# Designing a minibinder against the MmcB strand

The most distinctive residue of this site is an arginine on a β-strand, where several parts of the starting binder converge. The target is an MmcB family DNA repair protein from Algihabitans, and the binder has 63 residues. No experimental measurements are involved: all structures and binding effects here are computed predictions.

Target sequence: MRSSRQRHGLGAANETAPSLASNVTDHCDQPLTANRLTQEVTRGVARLFDAMGFASLPEVPLANGRRLDLLALGEGGALWAVEIKTSIADFRGDRKWPDYLEFCERLYFAVPLDFPQDILPMEQGLIVADAYDARILRNPGDRKLPAARRKALTLRFARLAAKRLLYGQPGYGQAG

Starting binder: MDEERRESQRRFAKAFYRVAKRQIANGRLPEDEKFPAVTPDGELLKLTNKEYLEYLKEYLRRR

Structure prediction before any mutation:
């Protein structure tokens, strides 16, 4: 039985929220703006790393079930991780970034130019970027990566790159 | 094409200069360590944060 309160709240029927704190599909899904800014920062960082002789891949699944925003592979086998933060809420709501430390020799936070950098941990690296340019402002301390972990992650990087190339990922930045 | 790229580079430089100058003054960024910087011509240089700010100051003066 429908109540008059439901009718009052329904200017458009497809606005019926599924229920709770999660805005699934019916509530003005706004991750596109944050997703776009993340893509722009990723592109700027990837371009900087390319100039430095690093290959990089976005959205890398790790063995612990997490997904890293960007993984960079250097000529000598260096494995550097980048986590992209585009807002204060993005950083303060993220309790998972320490889980990436065991999968890299360096972790950088990469942020847009207007991000309040002071909230970021001083022990990690810092990159600022937009869609075209990026700059490392601070390096982290180097961490040791066990040889078995390095080998596994390098193989994961290579296999992921080959798979993405095979399935035709248009606009994937490494072709251009 | 080059004009659009240069305008983007100038916007980046202007915003970066403002933010980084404050961060260096507050002791939040290292002053002596060198970091990669890509010039508008695509050359990779290694500059301290202070050297990079001086580069940007000169770059922004050119018009």
């Amino acid at each position: 039985m429908r109540s008059s309160r439901q009718r009052h709240g329904l200017g458009a029927a497809n606005e019926t929220a599924p229920s709770l704190a999660s805005n699934v599909t019916d509530h003005c899904d706004q991750p596109l703006t944050a997703n776009r800014l993340t893509q722009e920062v990723t592109r700027g960082v990837a371009r900087l790393f390319d100039a430095m002789g690093f290959a990089s891949l976005p959205e890398v699944p790790l063995a612990n079930g997490r997904r890293l925003d960007l993984l960079a592979l250097g000529e000598g086998g260096a494995l550097w991780a980048v986590e992209i933060k585009t807002s204060i809420a993005d950083f303060r709501g993220d309790r998972k970034w320490p889980d990436y430390l065991e999968f890299c020799e360096r972790l950088y936070f990469a942020v847009p130019l207007d991000f309040p950098q002071d909230i970021l941990p001083m022990e990690q690296g810092l990159i600022v970027a937009d869609a075209y340019d990026a700059r490392i402002l601070r390096n982290p301390g180097d961490r040791k990566l066990p040889a078995a972990r390095r080998k596994a992650l390098t193989l994961r990087f290579a296999r992921l790159a080959a798979k993405r190339l095979l399935y035709g990922q248009p606009g994937y930045g490494q072709a251009g | 094409m080059d004009e659009e790229r240069r305008e983007s580079q100038r916007r980046f430089a202007k915003a970066f200069y403002r933010v980084a100058k404050r961060q260096i003054a507050n002791g939040r960024l290292p002053e002596d360590e060198k970091f990669p910087a890509v010039t508008p011509d695509g050359e990779l240089l290694k500059l301290t944060n202070k050297e990079y700010l001086e580069y940007l100051k000169e770059y922004l003066r050119r018009r």

That arginine is the target's Arg135, in the strand running from Asp133 to Arg138. The binder's first helix lies across target Tyr132, Leu113 and Val128 and reaches Asp118, while its two strands and second helix gather near Arg135. Each round tests one or more swaps on the incumbent, the best design so far.

## The first helix

Round 1 is Q9R, and predicted binding is essentially unaffected. Binder Gln9 only grazes target Asp133, whereas arginine forms a salt bridge with it. The charges match, but the cost of pulling both groups out of water may cancel the gain.

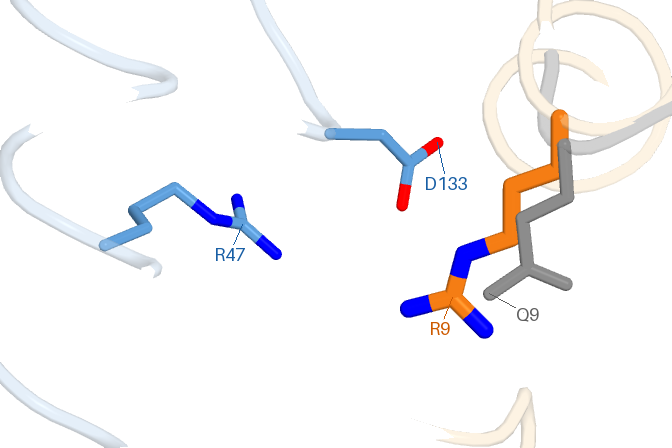
Q9R near target Arg47 and Asp133, with the old side chain gray, the new one orange and target residues blue. Each close-up shows one of several predicted models, with close polar atoms joined by dashes; only those that persist from model to model count as bonds in the text.

In round 2, with F12Y+L29M, predicted affinity falls relative to the incumbent. Binder Phe12 rests against target Leu113, Ala129, Asp130, Asp133 and Ala134. Tyrosine hydrogen-bonds to the Arg135 backbone but loses Ala129, while Met29 meets target Leu137 just as Leu29 does. The added hydroxyl may fit poorly, though either swap could be responsible.

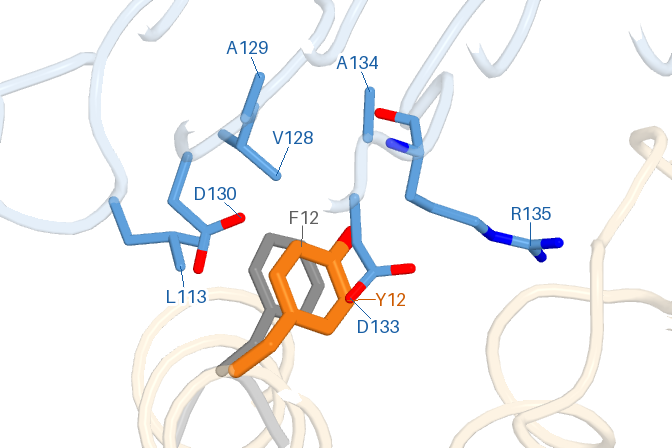
F12Y among target Leu113, Val128, Ala129, Asp130 and Asp133 to Arg135.

## Around the target's Arg135 and Asp118

Round 3's Y52K variant looks like a worse binder in the model. Tyr52, on the binder's second helix, lies against target Arg135. Lysine gives that up for a hydrogen bond to the Ile136 backbone. An aromatic ring is a good partner for arginine, so removing it and adding a positive charge plausibly explains the loss.

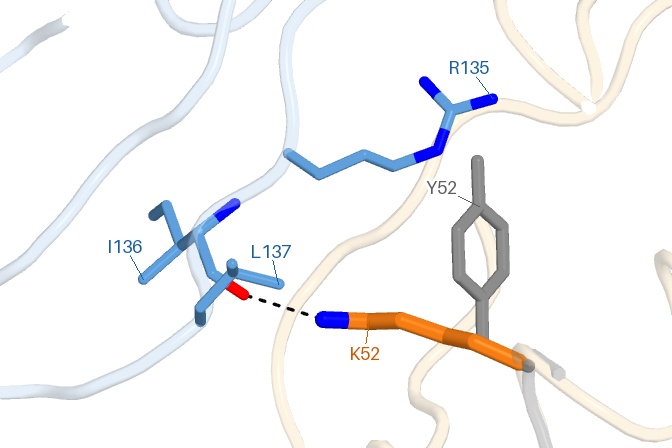
Y52K beside target Arg135, Ile136 and Leu137.

In round 4, R28Y seems inconsequential for predicted binding. Arg28, in a binder loop, forms a salt bridge with target Asp118, hydrogen-bonds to its backbone and touches Met122. Tyrosine merely leans on Asp118. The contacts do not explain why so large a change costs so little.

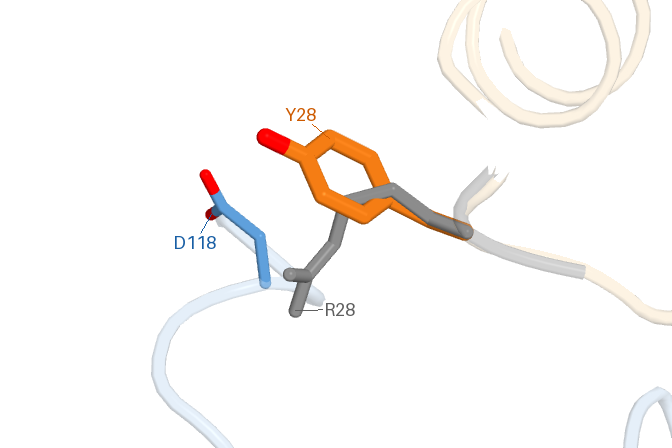
R28Y near target Asp118, with the old binder laid onto the new pose.

With L47K in round 5, the binder is expected to hold the target about as strongly. Binder Leu47 hydrogen-bonds to target Arg135 through its backbone, and Lys47 only brushes that residue. The side chain here probably contributes little. The starting design remains the incumbent.

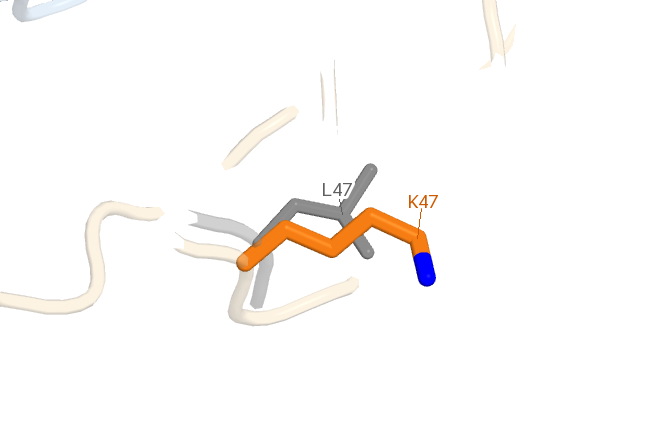
L47K, with no target residue close enough to be drawn.

Round 6 tries A37S, and predicted binding improves greatly. Ala37, in the binder's first strand, hardly reaches target Arg135, but serine sits against it. Next door, binder Pro36 gains a backbone-to-backbone hydrogen bond with target Ile136, and Val38 gains contact with target Arg47. Binder Arg22 also picks up a salt bridge to target Asp118, and Arg5 is no longer close to the like charge of target Arg47.

My inference is that this small polar side chain helps the whole strand settle against the target. A37S is carried forward.

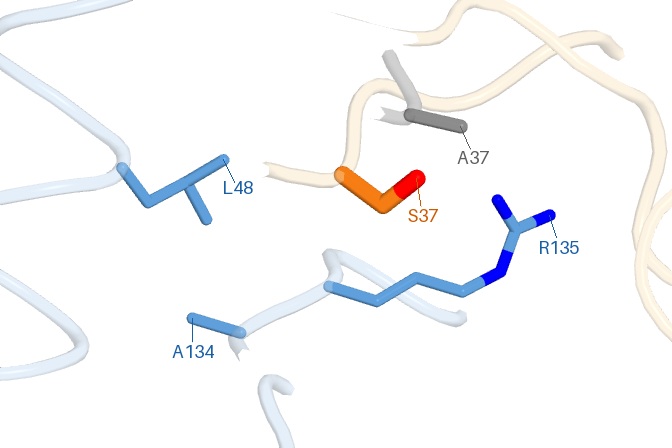
A37S beside target Leu48, Ala134 and Arg135.

## The first helix and the loop after it

For round 7's Q9R+F12Y+E33F variant, predicted affinity falls sharply. Binder Arg9 again pairs with target Asp133, but Tyr12 loses the contacts Phe12 makes with Ala129 and Asp133. Phe33 finds no steady partner, whereas Glu33 hydrogen-bonds to target Asn139. Q9R was neutral earlier, so suspicion falls on the other two swaps without separating them.

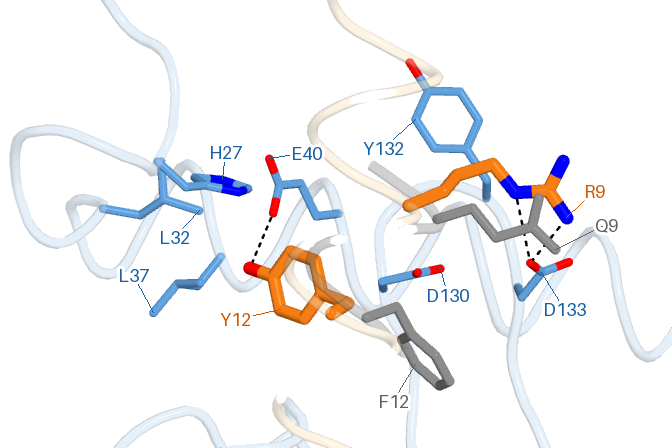
F12Y and Q9R with target His27, Leu32, Leu37, Glu40, Asp130, Tyr132 and Asp133, the old binder laid onto the new pose.

## The flanks of the target strand

Round 8's V38I variant looks neither better nor worse in the model. Binder Val38 nestles among target Arg47, Leu48, Ala51 and Ala134, pairing its backbone with Ala134. Isoleucine keeps all of this except Ala51. Both side chains are β-branched and suit a strand, and the extra carbon apparently adds nothing.

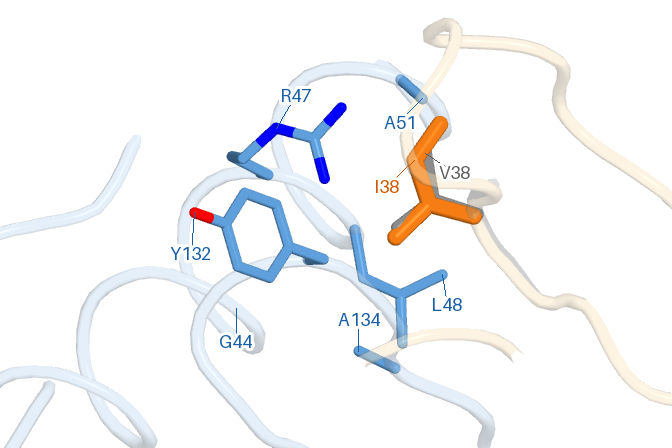
V38I among target Gly44, Arg47, Leu48, Ala51, Tyr132 and Ala134.

In round 9, Y52F appears to make no real difference to predicted binding. Phenylalanine lies against target Arg135 as tyrosine does. Read alongside Y52K, this suggests that the ring is useful and the hydroxyl dispensable.

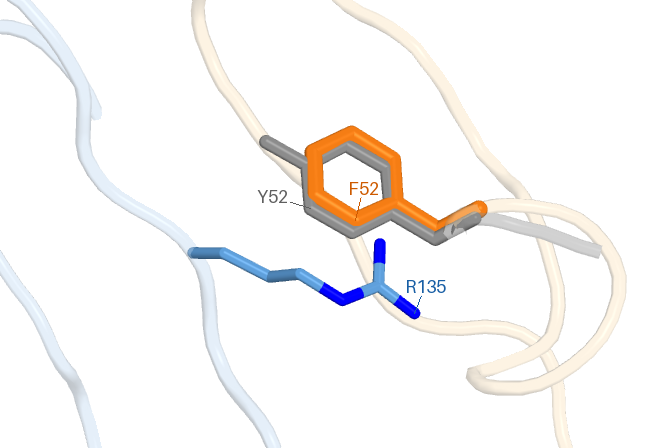
Y52F beside target Arg135.

Given R5E in round 10, the binder is predicted to bind about as strongly as the incumbent. Glu5 keeps the contact Arg5 makes with target Tyr132 and adds a salt bridge to target Arg47. However, the Pro36 backbone bond to target Ile136 and the Arg22 bridge to target Asp118 disappear, perhaps offsetting the gain.

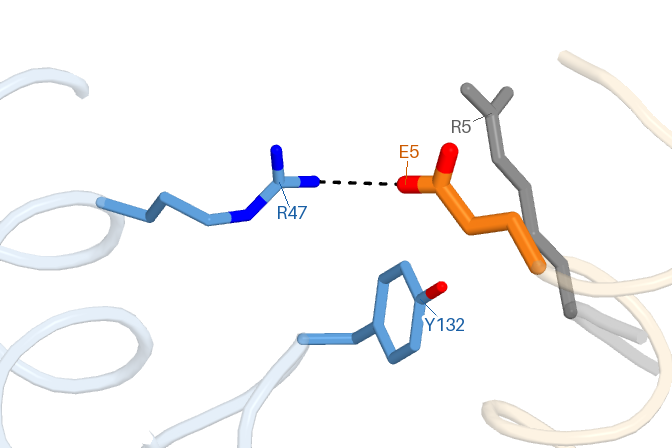
R5E near target Arg47 and Tyr132.

Round 11 brings L44F, and computed binding is little changed. Leu44, on the binder's second strand, touches target Ala51 and Met52, and so does phenylalanine. This nonpolar patch seems to accept the larger group without rewarding it. The A37S design is still the incumbent.

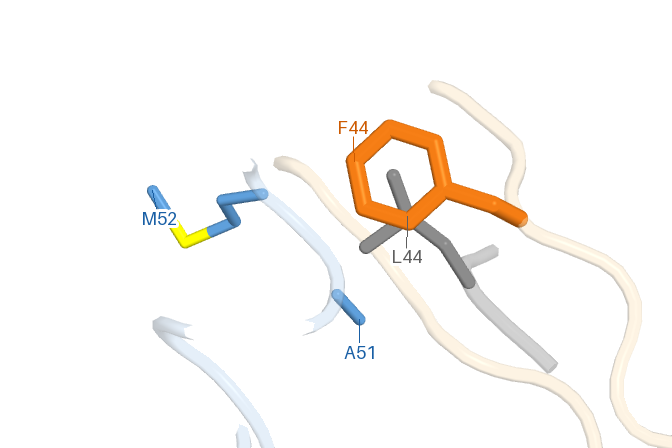
L44F against target Ala51 and Met52.

## Along the first helix

For round 12's Q9H+Q23K variant, predicted affinity rises. Where binder Gln9 only skims target Asp133, histidine rests on it and forms a hydrogen bond. Gln23 hydrogen-bonds to target Asp118, whereas lysine makes a salt bridge there and also lies along Gln117, hydrogen-bonding to it. Binder Arg22 loses its own bridge to Asp118.

Both new side chains suit their acidic partners, so the credit cannot be divided. The pair joins A37S in the incumbent.

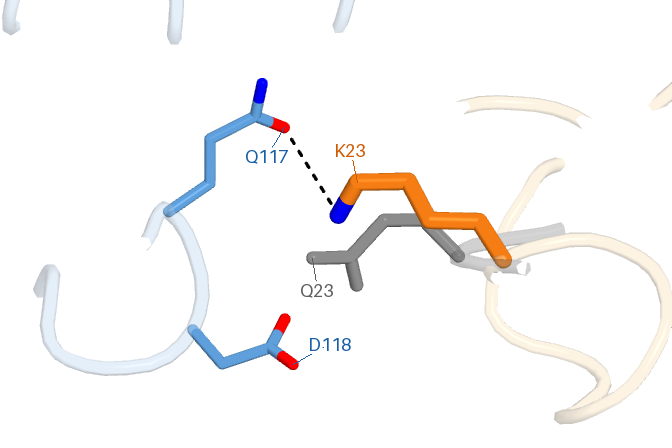
Q23K beside target Gln117 and Asp118.

Round 13's F16M+L44F variant looks level with the incumbent in the model. Methionine keeps binder Phe16's contacts with target Leu113, Val128 and Leu137 but lets go of Arg135. Phe44 again covers target Ala51 and Met52. A flexible nonpolar chain seems able to stand in for the ring at position 16.

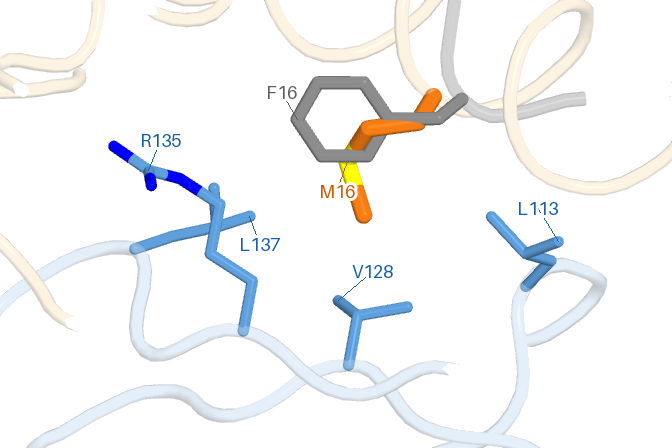
F16M among target Leu113, Val128, Arg135 and Leu137.

## Binder positions 12 and 35

In round 14, R5H+F35S+Y52R appears strongly unfavorable to predicted binding, and the pose shifts. Binder Phe35 spans target Ile136, Leu137 and Arg138, while serine only grazes Ile136 and Asn139. Arg52, like lysine earlier, trades contact with target Arg135 for a bond to the Ile136 backbone. His5 stays on target Tyr132.

The Pro36 backbone pairing and Ser37's contact with Arg135 also go. Removing two rings may unseat the strand, but no swap is isolated.

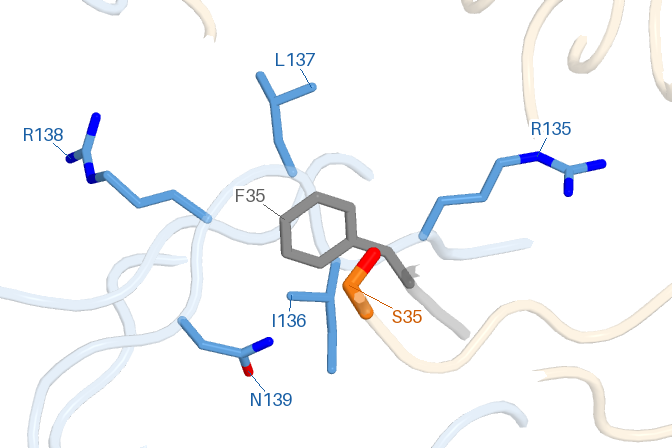
F35S beside target Arg135 to Asn139.

With F12L+R28N+F35K in round 15, the binder is expected to bind far less strongly. Leu12 touches target Leu113 and Asp133, as Phe12 does in the incumbent, but is smaller. Asn28 loses Arg28's salt bridge to target Asp118. Lys35 preserves Phe35's contacts yet brings a positive charge close to target Arg135. Repulsion and poorer filling are both plausible, and round 4 suggests that the lost bridge alone is an unlikely cause.

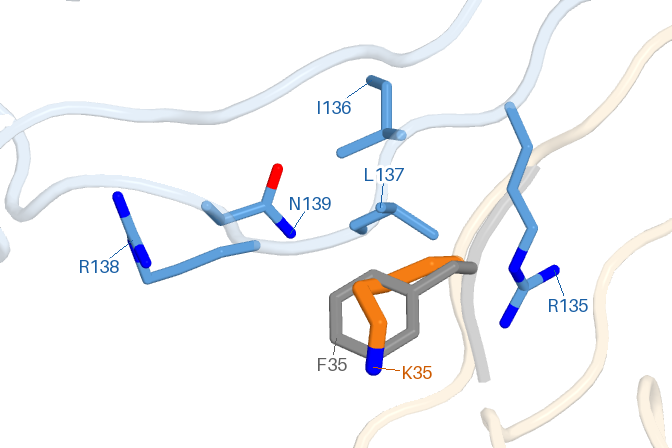
F35K beside target Arg135 to Asn139.

Round 16 tests F12L+T39L, and predicted binding suffers badly. Leu12 again keeps target Leu113 and Asp133 as neighbors. Binder Thr39 hydrogen-bonds through its backbone to target Arg47, whereas Leu39 makes no lasting contact. Binder His9 also stops resting on Asp133. F12L is common to this drop and the previous one, but it is never tested alone.

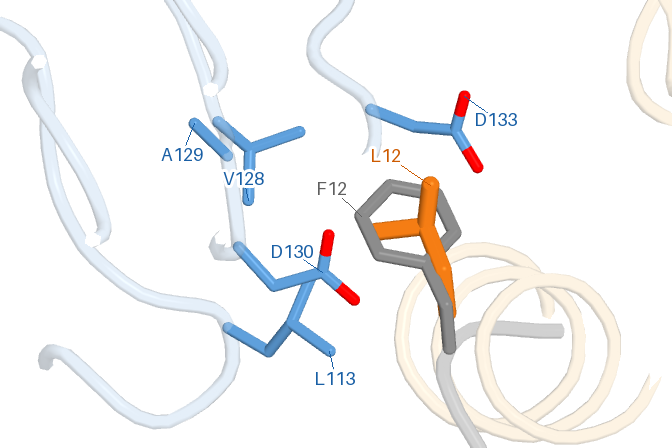
F12L among target Leu113, Val128, Ala129, Asp130 and Asp133.

For round 17's F16M+F35L+E43R variant, predicted affinity rises. Met16 again covers target Leu113, Val128 and Leu137. Leu35 keeps Phe35's backbone bond to target Arg135 and its contacts with Ile136 and Leu137, releasing Arg138. Neither Glu43 nor Arg43 on the binder has a steady partner, and binder Leu29 regains contact with target Leu137.

Leucine may suit this patch because it is nonpolar and reasonably large, but the contacts do not reveal which swap brings the gain. All three are kept.

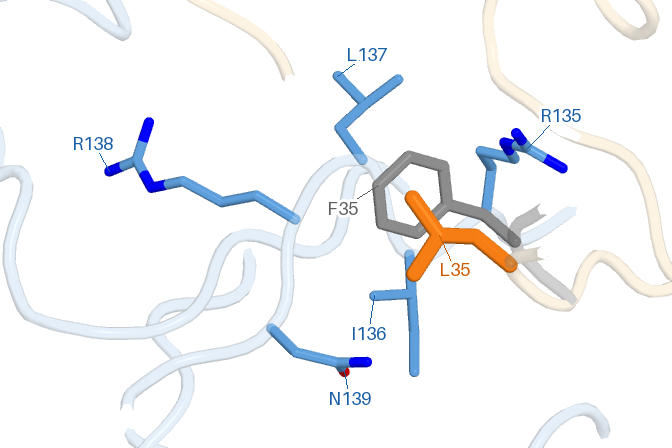
F35L beside target Arg135 to Asn139.

## What the target wants

The best design overall carries Q9H+F16M+Q23K+F35L+A37S+E43R. It is predicted to bind far better than the starting design, with a confidently modelled interface.

Final binder: MDEERRESHRRFAKAMYRVAKRKIANGRLPEDEKLPSVTPDGRLLKLTNKEYLEYLKEYLRRR

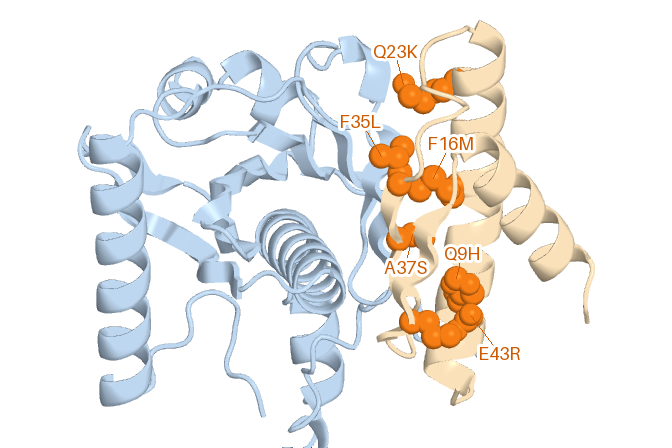
The final complex, with the target pale blue, the binder pale orange and side chains that differ from the start as orange spheres.

The predictions favor a binder strand seated closely against the target's, with Pro36 and Val38 pairing their backbones to target Ile136 and Ala134. Serine at binder position 37, against target Arg135, is the only swap that improves predicted binding by itself. Position 52 favors an aromatic ring on that same arginine.

They also favor nonpolar cover for target Leu113, Val128, Ile136 and Leu137: phenylalanine at binder position 12, methionine or phenylalanine at 16, and leucine or phenylalanine at 35. Valine or isoleucine serves at 38, and leucine or phenylalanine at 44. For target Asp133 and Asp118, binder His9 and Lys23 are favored as a pair.

The predictions argue against positive side chains at binder position 52. On the weaker evidence of combined swaps, they also disfavor tyrosine or leucine at 12, serine or lysine at 35, and losing Glu33 or Thr39. A new salt bridge is not enough in itself, since those from binder Arg9 and Glu5 bring no predicted gain.